# Fitting a minibinder to a terminase

A proline sits in a loop of this terminase, between a phenylalanine and a valine, and the starting binder leaned on it with its third helix. Terminases are the enzymes that package viral DNA, and the target here may be just one domain of the protein.

Target sequence: MSQPSSPDYTPREYFRSYHARDKRWACIVAHRRAGKTVATVFDLLTCALGTKKANARYAYIAPYYSQAKAVAWDYLKRFSAPVAAKVIESELSVELFNGSRVRLFGADNPDALRGIYLDGVVLDEYGDQRPTVWGEIIRPLLTDRKGWATFIGTP

Starting binder, 68 residues: MDEKFTEEEKKIIEKAEKLLEEYKKKKGTESEDEIFEEMMKLLKDNPDSIELWFVLLLFLAEIIKLRR

The two are predicted to dock like this:
């Protein structure tokens, strides 16, 4: 019994390009986009819910603010709904019942990041972000809380 | 008509329910953190079904409310 897709393009290897097939490409592109975004939102929410740190702060950073809003915001709101205390639309931010916040940002507007602290951050599509945003703006935000960073991208 | 969880998923949901009940009994004791971590492990170990994940999240949400 064979799968509809070739073994050469499995979703688990996101650094490997998904091969071009008319129907399979459409499914894989939508699945990869939805699956990666969903997995990231689950991971961020799981970290935010599981932390013992008080008032923990987490960020998801896409190359562009408009991209973060278009792709991730609805998922964040919907998946956090059972545990959300506040939803702040203007900031793309959700505060959970335990005081943790998960907020979406774009690397194209790094001034929005100044003056906050972070316990964890995901930099999505990092290859499309300016390295100085990480090194000069985001990394210092992690210092006081000894926060972690996860970089996601393709070579 | 009724979409049901698999037998394996039902066992996971039952475990989550028992963890919540155990948490209510053992809140404030040394076991409290172990029970919380066990619930977190259920969420972490079952990412592939959004429906199961939401059910587990509801149980976790109750534990979080009790920890506050």

That proline is the target's Pro82. The binder's third helix ran past target residues Phe42, Phe79, Pro82, Val83, Leu49 and Phe97, while its second helix rested on Thr46 and Gly50. Every structure and outcome here was computed, and none was confirmed by experiment. Each candidate was made from the best design so far, the template, and compared with it.

1. F54H+L57F+I64K was likely a setback. In the template, binder Phe54 and Leu57 shared the surface around target Pro82, and Ile64 lay against Leu49, Phe97 and Asn98. The candidate had no reliable placement on the target. Adding polarity, bulk and charge to a mostly greasy face could each have hurt.

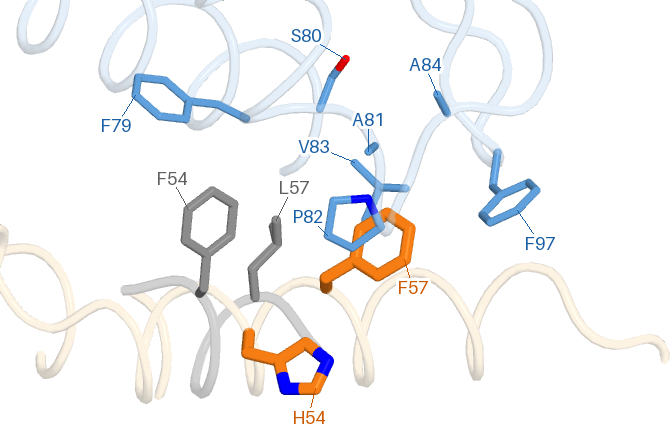
L57F and F54H overlaid on the template's pose near target Phe79, Pro82 and Val83, with old side chains gray, new ones orange and target residues blue. In every panel, a dashed line is a polar contact in that particular model; the discussion ignores those that don't recur across predictions.

2. Had E37L+R68K been adopted, the predicted hold on the target would have been weaker. Binder Glu37 had only grazed target Lys52, whereas Arg68 lay on Phe97 and hydrogen-bonded to its backbone. Lysine keeps the charge but lacks arginine's flat, bond-rich tip. The new pose was too uncertain to show whether that mattered.

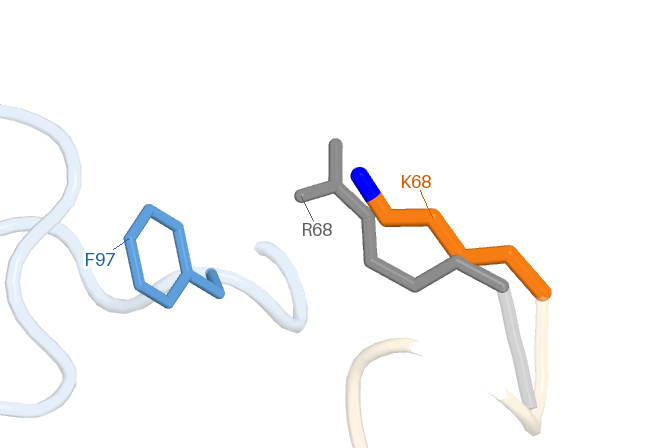
R68K overlaid on the template's pose beside target Phe97.

3. Carrying L57E+L60Q, the binder was expected to attach less firmly. Its two leucines had covered target Pro82, Val83 and Leu49, which offer no side-chain partners for an acid or an amide. Burying polar groups there would plausibly be costly, and no clear binding mode emerged.

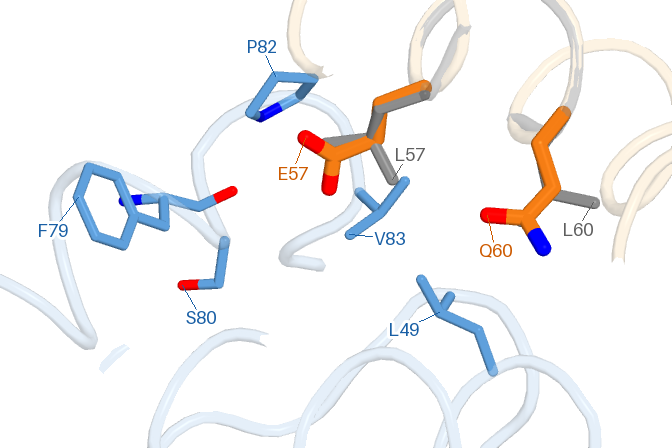
L57E and L60Q overlaid on the template's pose near target Leu49, Pro82 and Val83.

4. The binder with M40V+L60Y+I64S was a weaker predicted hit than the template. Binder Met40 had rested on target Thr46 and Gly50, while Leu60 and Ile64 both met Leu49. Shrinking two of these and enlarging the third may have spoiled the fit, though the placement was too doubtful to tell.

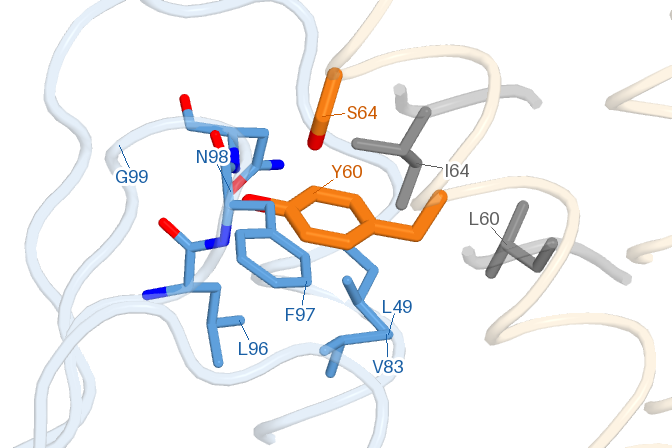
L60Y and I64S overlaid on the template's pose near target Leu49, Phe97 and Asn98.

5. For modelled binding, K44M+A61Y was detrimental. Binder Lys44 had leaned on target Thr46, and little Ala61 had just brushed Pro82 and Val83. A tyrosine ring may need more room than that spot allows, but the candidate never settled into a credible pose.

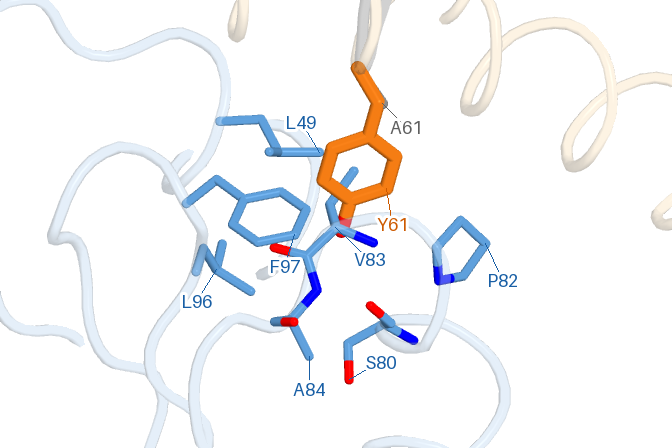
A61Y overlaid on the template's pose near target Pro82, Val83 and Phe97.

6. K44R+A61S+K65T probably set binding back. Arginine preserved the charge beside target Thr46, serine added a hydroxyl near Pro82, and threonine shortened a binder side chain that had reached Phe97. These were fairly modest swaps, and with no trustworthy pose, the contacts could not explain the result.

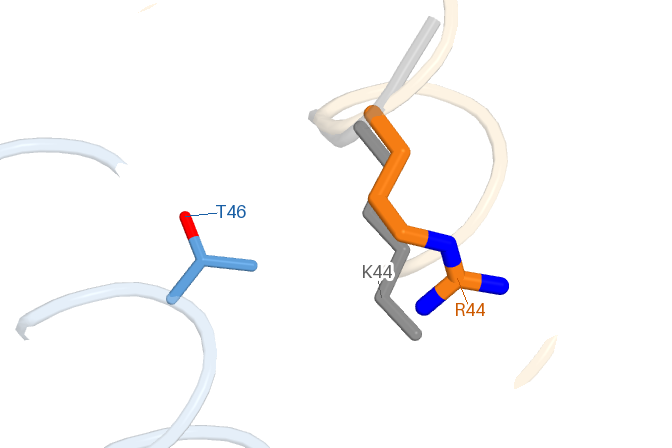
K44R overlaid on the template's pose beside target Thr46.

7. With K44S+L57V+I64L in place, the target was predicted to be held more weakly. The changes shortened the binder's reach toward target Thr46 and Pro82 and moved a branch point beside Phe97. Positions 57 and 64 stayed hydrophobic, yet the docking was uncertain, so greasiness there was apparently not enough.

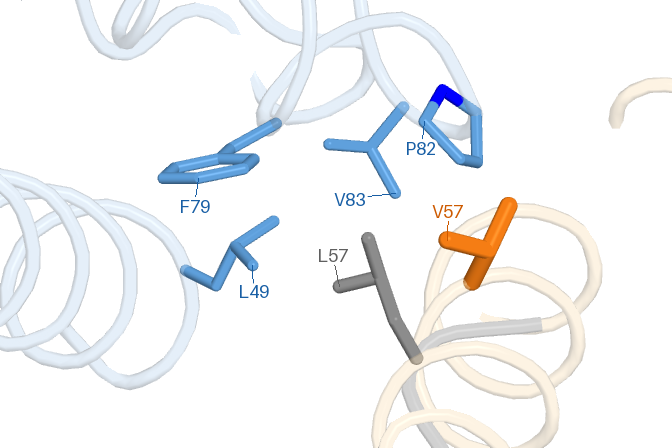
L57V overlaid on the template's pose near target Leu49, Pro82 and Val83.

8. Carrying W53F+F54M+R68Q, the binder was expected to attach about as firmly as before. Binder Phe53 still met target Phe42, and Met54 still covered Phe79 and Pro82, but Gln68 let go of Phe97. As the pose shifted, binder Leu57 traded Pro82 for Leu49, Leu43 reached Thr46, and Lys44 came near the like-charged target Arg12. Gains and losses may have cancelled, and the starting design remained the template.

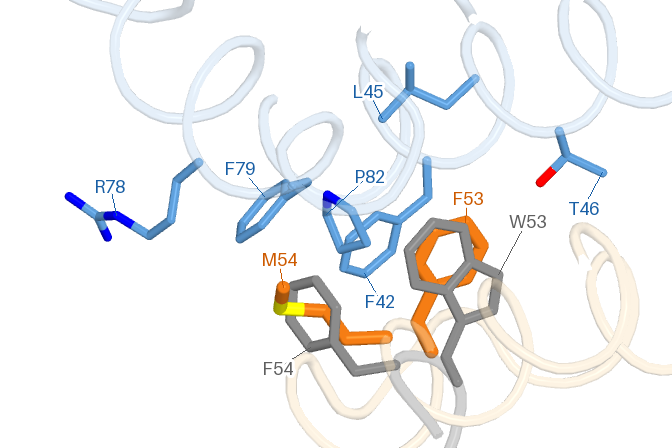
W53F and F54M beside target Phe42, Phe79 and Pro82.

9. The binder with L58K+K65I looked a weaker hit in the prediction. Binder Leu58 had touched target Pro82, and Lys65 had lain along Phe97. Isoleucine could suit an aromatic neighbor, whereas a charge beside the proline seems less welcome, but no dependable pose separated the two effects.

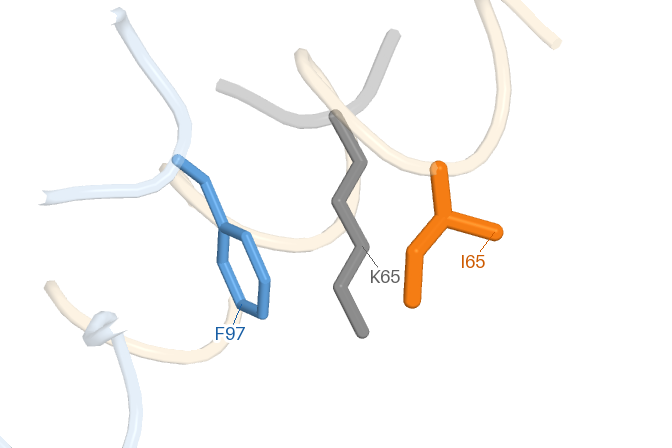
K65I overlaid on the template's pose beside target Phe97.

10. E37A+A61L was computed to be detrimental to binding. It removed the binder's acid near target Lys52 and added bulk near Pro82 and Val83, leaving the complex ill defined. Tyrosine, serine and leucine had now all fared worse at position 61, though always alongside other changes.

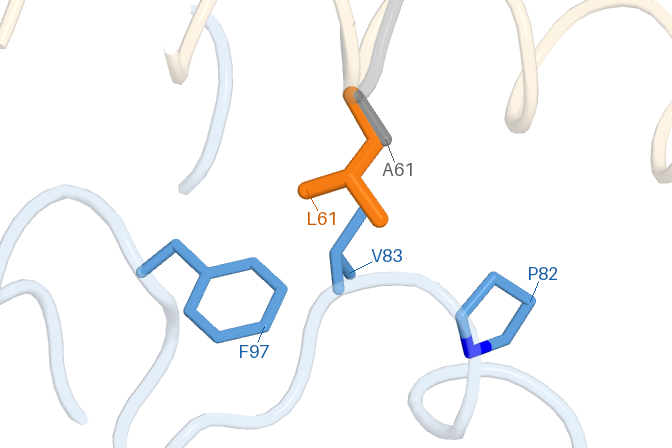
A61L overlaid on the template's pose near target Pro82, Val83 and Phe97.

11. E37D+R67E was likely a step backward. It shortened the acid near target Lys52 and reversed the charge of binder Arg67, which had no lasting contact with the target. The candidate could not be placed with confidence, and the old contacts offered little explanation.

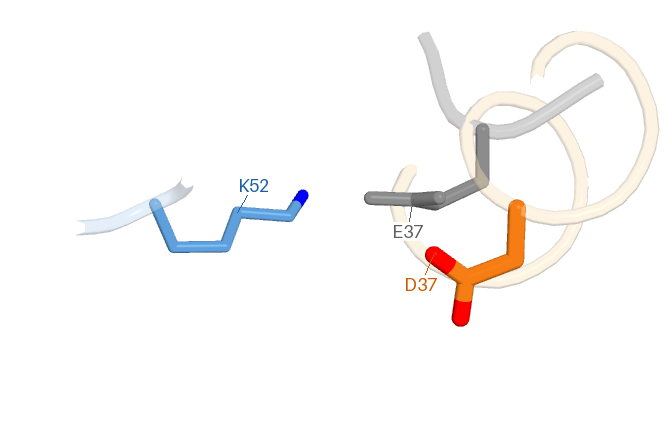
E37D beside target Lys52.

12. With E37D+P47V adopted, the predicted hold became far tighter. Binder Asp37 still only skimmed target Lys52, but Val47 nestled against Phe42 and Asp43, where the proline had made no steady contact. The pose shifted: binder Lys44 formed a salt bridge with target Asp43, Asp48 made a backbone-to-backbone hydrogen bond with Ala34, and Ile50 also reached Ala34. Replacing a rigid proline may have let the binder's loop settle in, although P47V was never tested alone. This pair became part of the template.

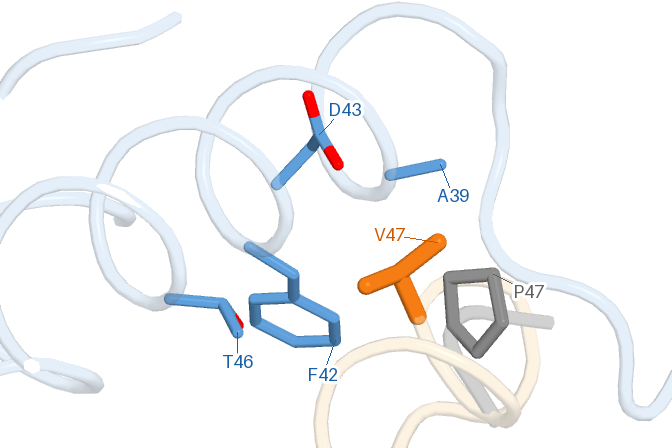
P47V, with the old binder overlaid on the new pose, near target Ala39, Phe42 and Asp43.

13. Carrying K10G+E17V, the binder was expected to attach less firmly. Neither position, both in its first helix, had been in steady contact, and Val17 merely brushed target Pro4 and Ser5 in a shifted pose. The contacts explained little, but glycine and valine both favor helices less than the residues they replaced.

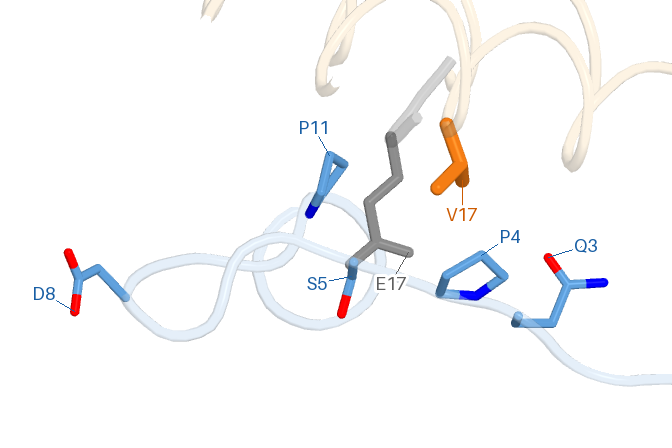
E17V near target Pro4 and Ser5.

14. The binder with L43M+D48T+W53F was a far weaker predicted hit. Binder Met43 grazed target Thr46, as leucine had. Thr48 lost the backbone bond to Ala34 and only skimmed Ala39, while Phe53 kept Phe42 but gave up tryptophan's contact with Leu45 and hydrogen bond to Thr46. The pose moved, pulling binder Leu57 off Val83 and Ala61 off Pro82. Target Lys52 gained a salt bridge with binder Asp33 but also a like-charged neighbor in Arg67. An unseated loop was one plausible cause among several.

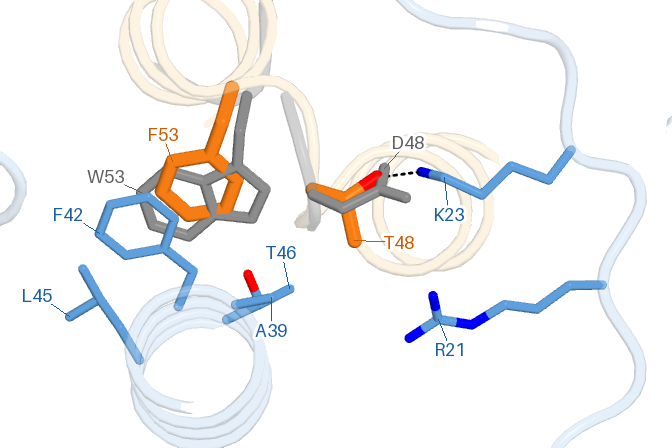
W53F and D48T, with the old binder overlaid on the new pose, near target Ala39, Phe42, Leu45 and Thr46.

15. For predicted binding, K10D+L58W was detrimental. Binder Trp58 kept target Pro82 but exchanged Phe15 for Tyr14, while binder Phe54 picked up Phe15. Position 10 stayed off the interface. These contacts showed no obvious loss, so the cost may have lain in an awkwardly large ring or in the charge reversal.

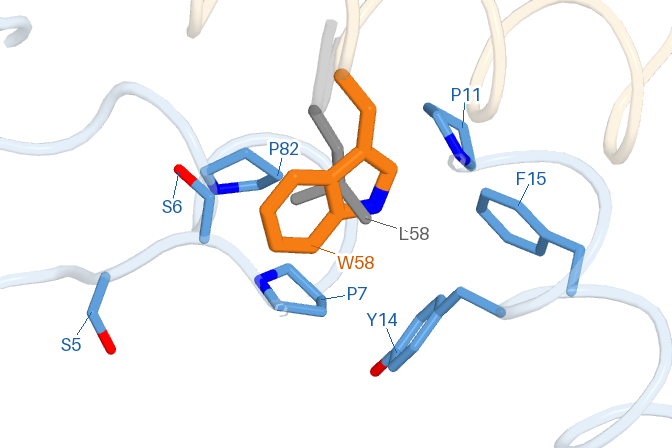
L58W near target Tyr14, Phe15 and Pro82.

16. W53F+L57I was likely an improvement. Binder Phe53 kept target Phe42 while dropping Leu45 and the hydrogen bond to Thr46, and Ile57 kept Pro82 but not Val83. In the shifted pose, binder Phe36 reached Phe97, Val47 reached Ala39 and Phe59 reached Tyr14, although Met40 left Thr46 and Ile50 left Phe42. The more compact pair perhaps let the whole binder seat better, and both changes were carried forward. W53F had now appeared in neutral, much worse and better candidates, so its company evidently mattered.

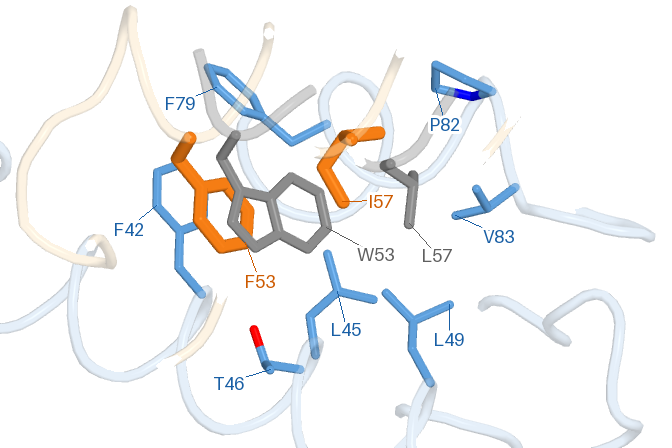
W53F and L57I near target Phe42, Thr46, Pro82 and Val83.

17. Had I50S+L58T been adopted, the modelled hold would have been far weaker. Binder Ile50 had nestled among target Ile28, Phe79 and the loop from His31 to Ala34, hydrogen-bonding backbone to backbone with Arg32. Ser50 touched only Phe42 and Phe79, and Thr58 lost leucine's contacts with Tyr14, Tyr18 and Pro82. The pose shifted, breaking the binder's links from Asp48 to Ala34, Glu51 to Arg32 and Phe54 to Tyr18. Small polar side chains apparently could not fill the space these hydrophobic ones had occupied.

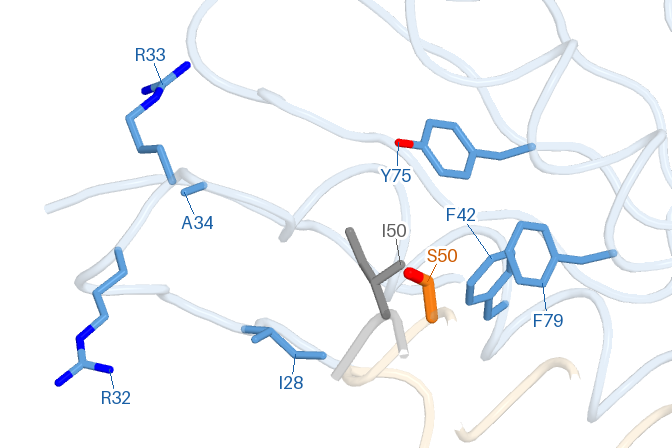
I50S near target Arg32, Ala34, Phe42 and Phe79.

18. Carrying F5W+I12T+M40I, the binder was expected to attach more firmly. Binder Ile40 covered target Leu49 and Gly50, just as methionine had. Trp5 lost phenylalanine's faint touch on Phe15 and Arg32, position 12 stayed clear of the target, and binder Leu60 slipped off Val83. The contacts did not account for the gain, but all three changes entered the template.

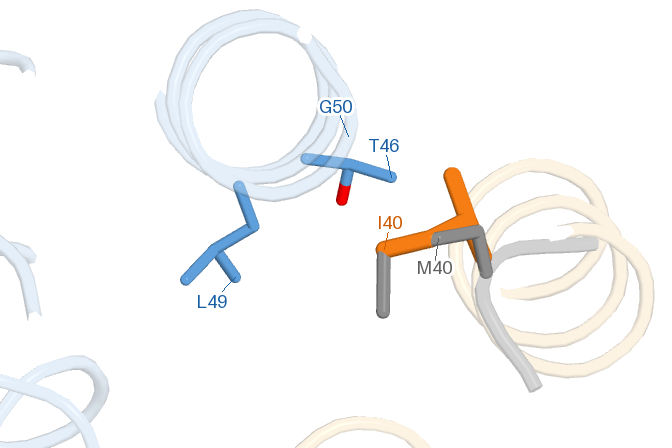
M40I near target Thr46, Leu49 and Gly50.

19. The binder with W5V+K10N+F54I was a weaker predicted hit than the template. Positions 5 and 10 made no steady contact before or after. Binder Phe54 had spanned target Tyr18, Trp25, Phe79 and Pro82, whereas Ile54 reached only Phe79 in a shifted pose. A broad ring probably suits that aromatic cluster better than a short branched chain, though the change was not isolated.

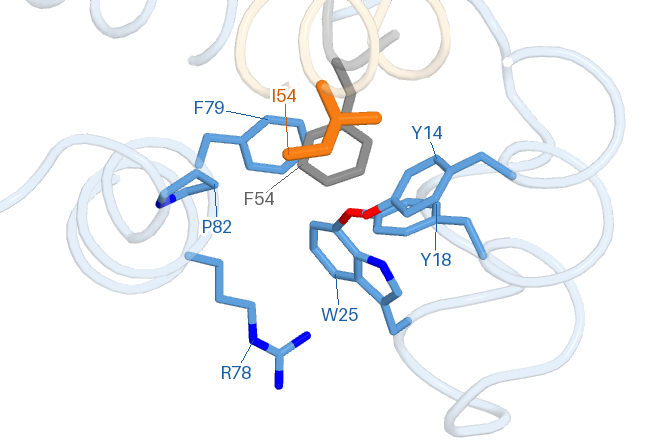
F54I near target Tyr18, Trp25, Phe79 and Pro82.

The best design was candidate 18, which carried F5W+I12T+E37D+M40I+P47V+W53F+L57I. Its predicted binding was far better than the starting design's, and its interface was modelled with confidence.

Final binder: MDEKWTEEEKKTIEKAEKLLEEYKKKKGTESEDEIFDEMIKLLKDNVDSIELFFVLILFLAEIIKLRR

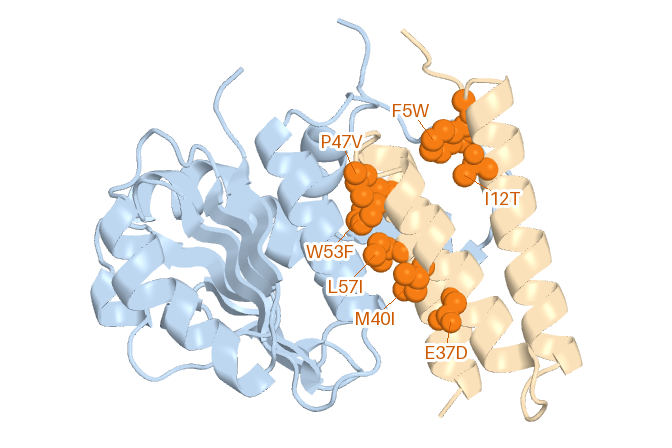
The whole final complex, with the target pale blue, the binder pale orange and side chains that differ from the start shown as orange spheres.

The predictions favor a binder with a long hydrophobic face on its third helix. Ile50 fits against target Val29, Phe79 and the Arg32 to Ala34 loop, Phe53 meets Phe42, and Phe54 spreads across Tyr18, Trp25, Phe79 and Pro82. Around Pro82, the favored binder residues are the medium-sized Ile57 and Leu58 and the small Ala61. Binder Ile40 and Leu60 cover target Leu49, while Phe36 and Ile64 reach Phe97.

The predictions also favor a loop that lies close to the target, with binder Val47 against Ala39, Phe42 and Asp43, and backbone hydrogen bonds from binder Asp48 to Ala34 and Ile50 to Arg32. Charges work best paired: binder Asp37 with target Lys52, Lys44 with Asp43, and Asp48 with Arg33.

Since changes always came in groups, the warnings are inferences. The models lean against polar or charged side chains at binder positions 50, 57, 58, 60 and 64, extra bulk at 58 or 61, proline at 47, and exchanging Asp48 for threonine or Phe54 for isoleucine.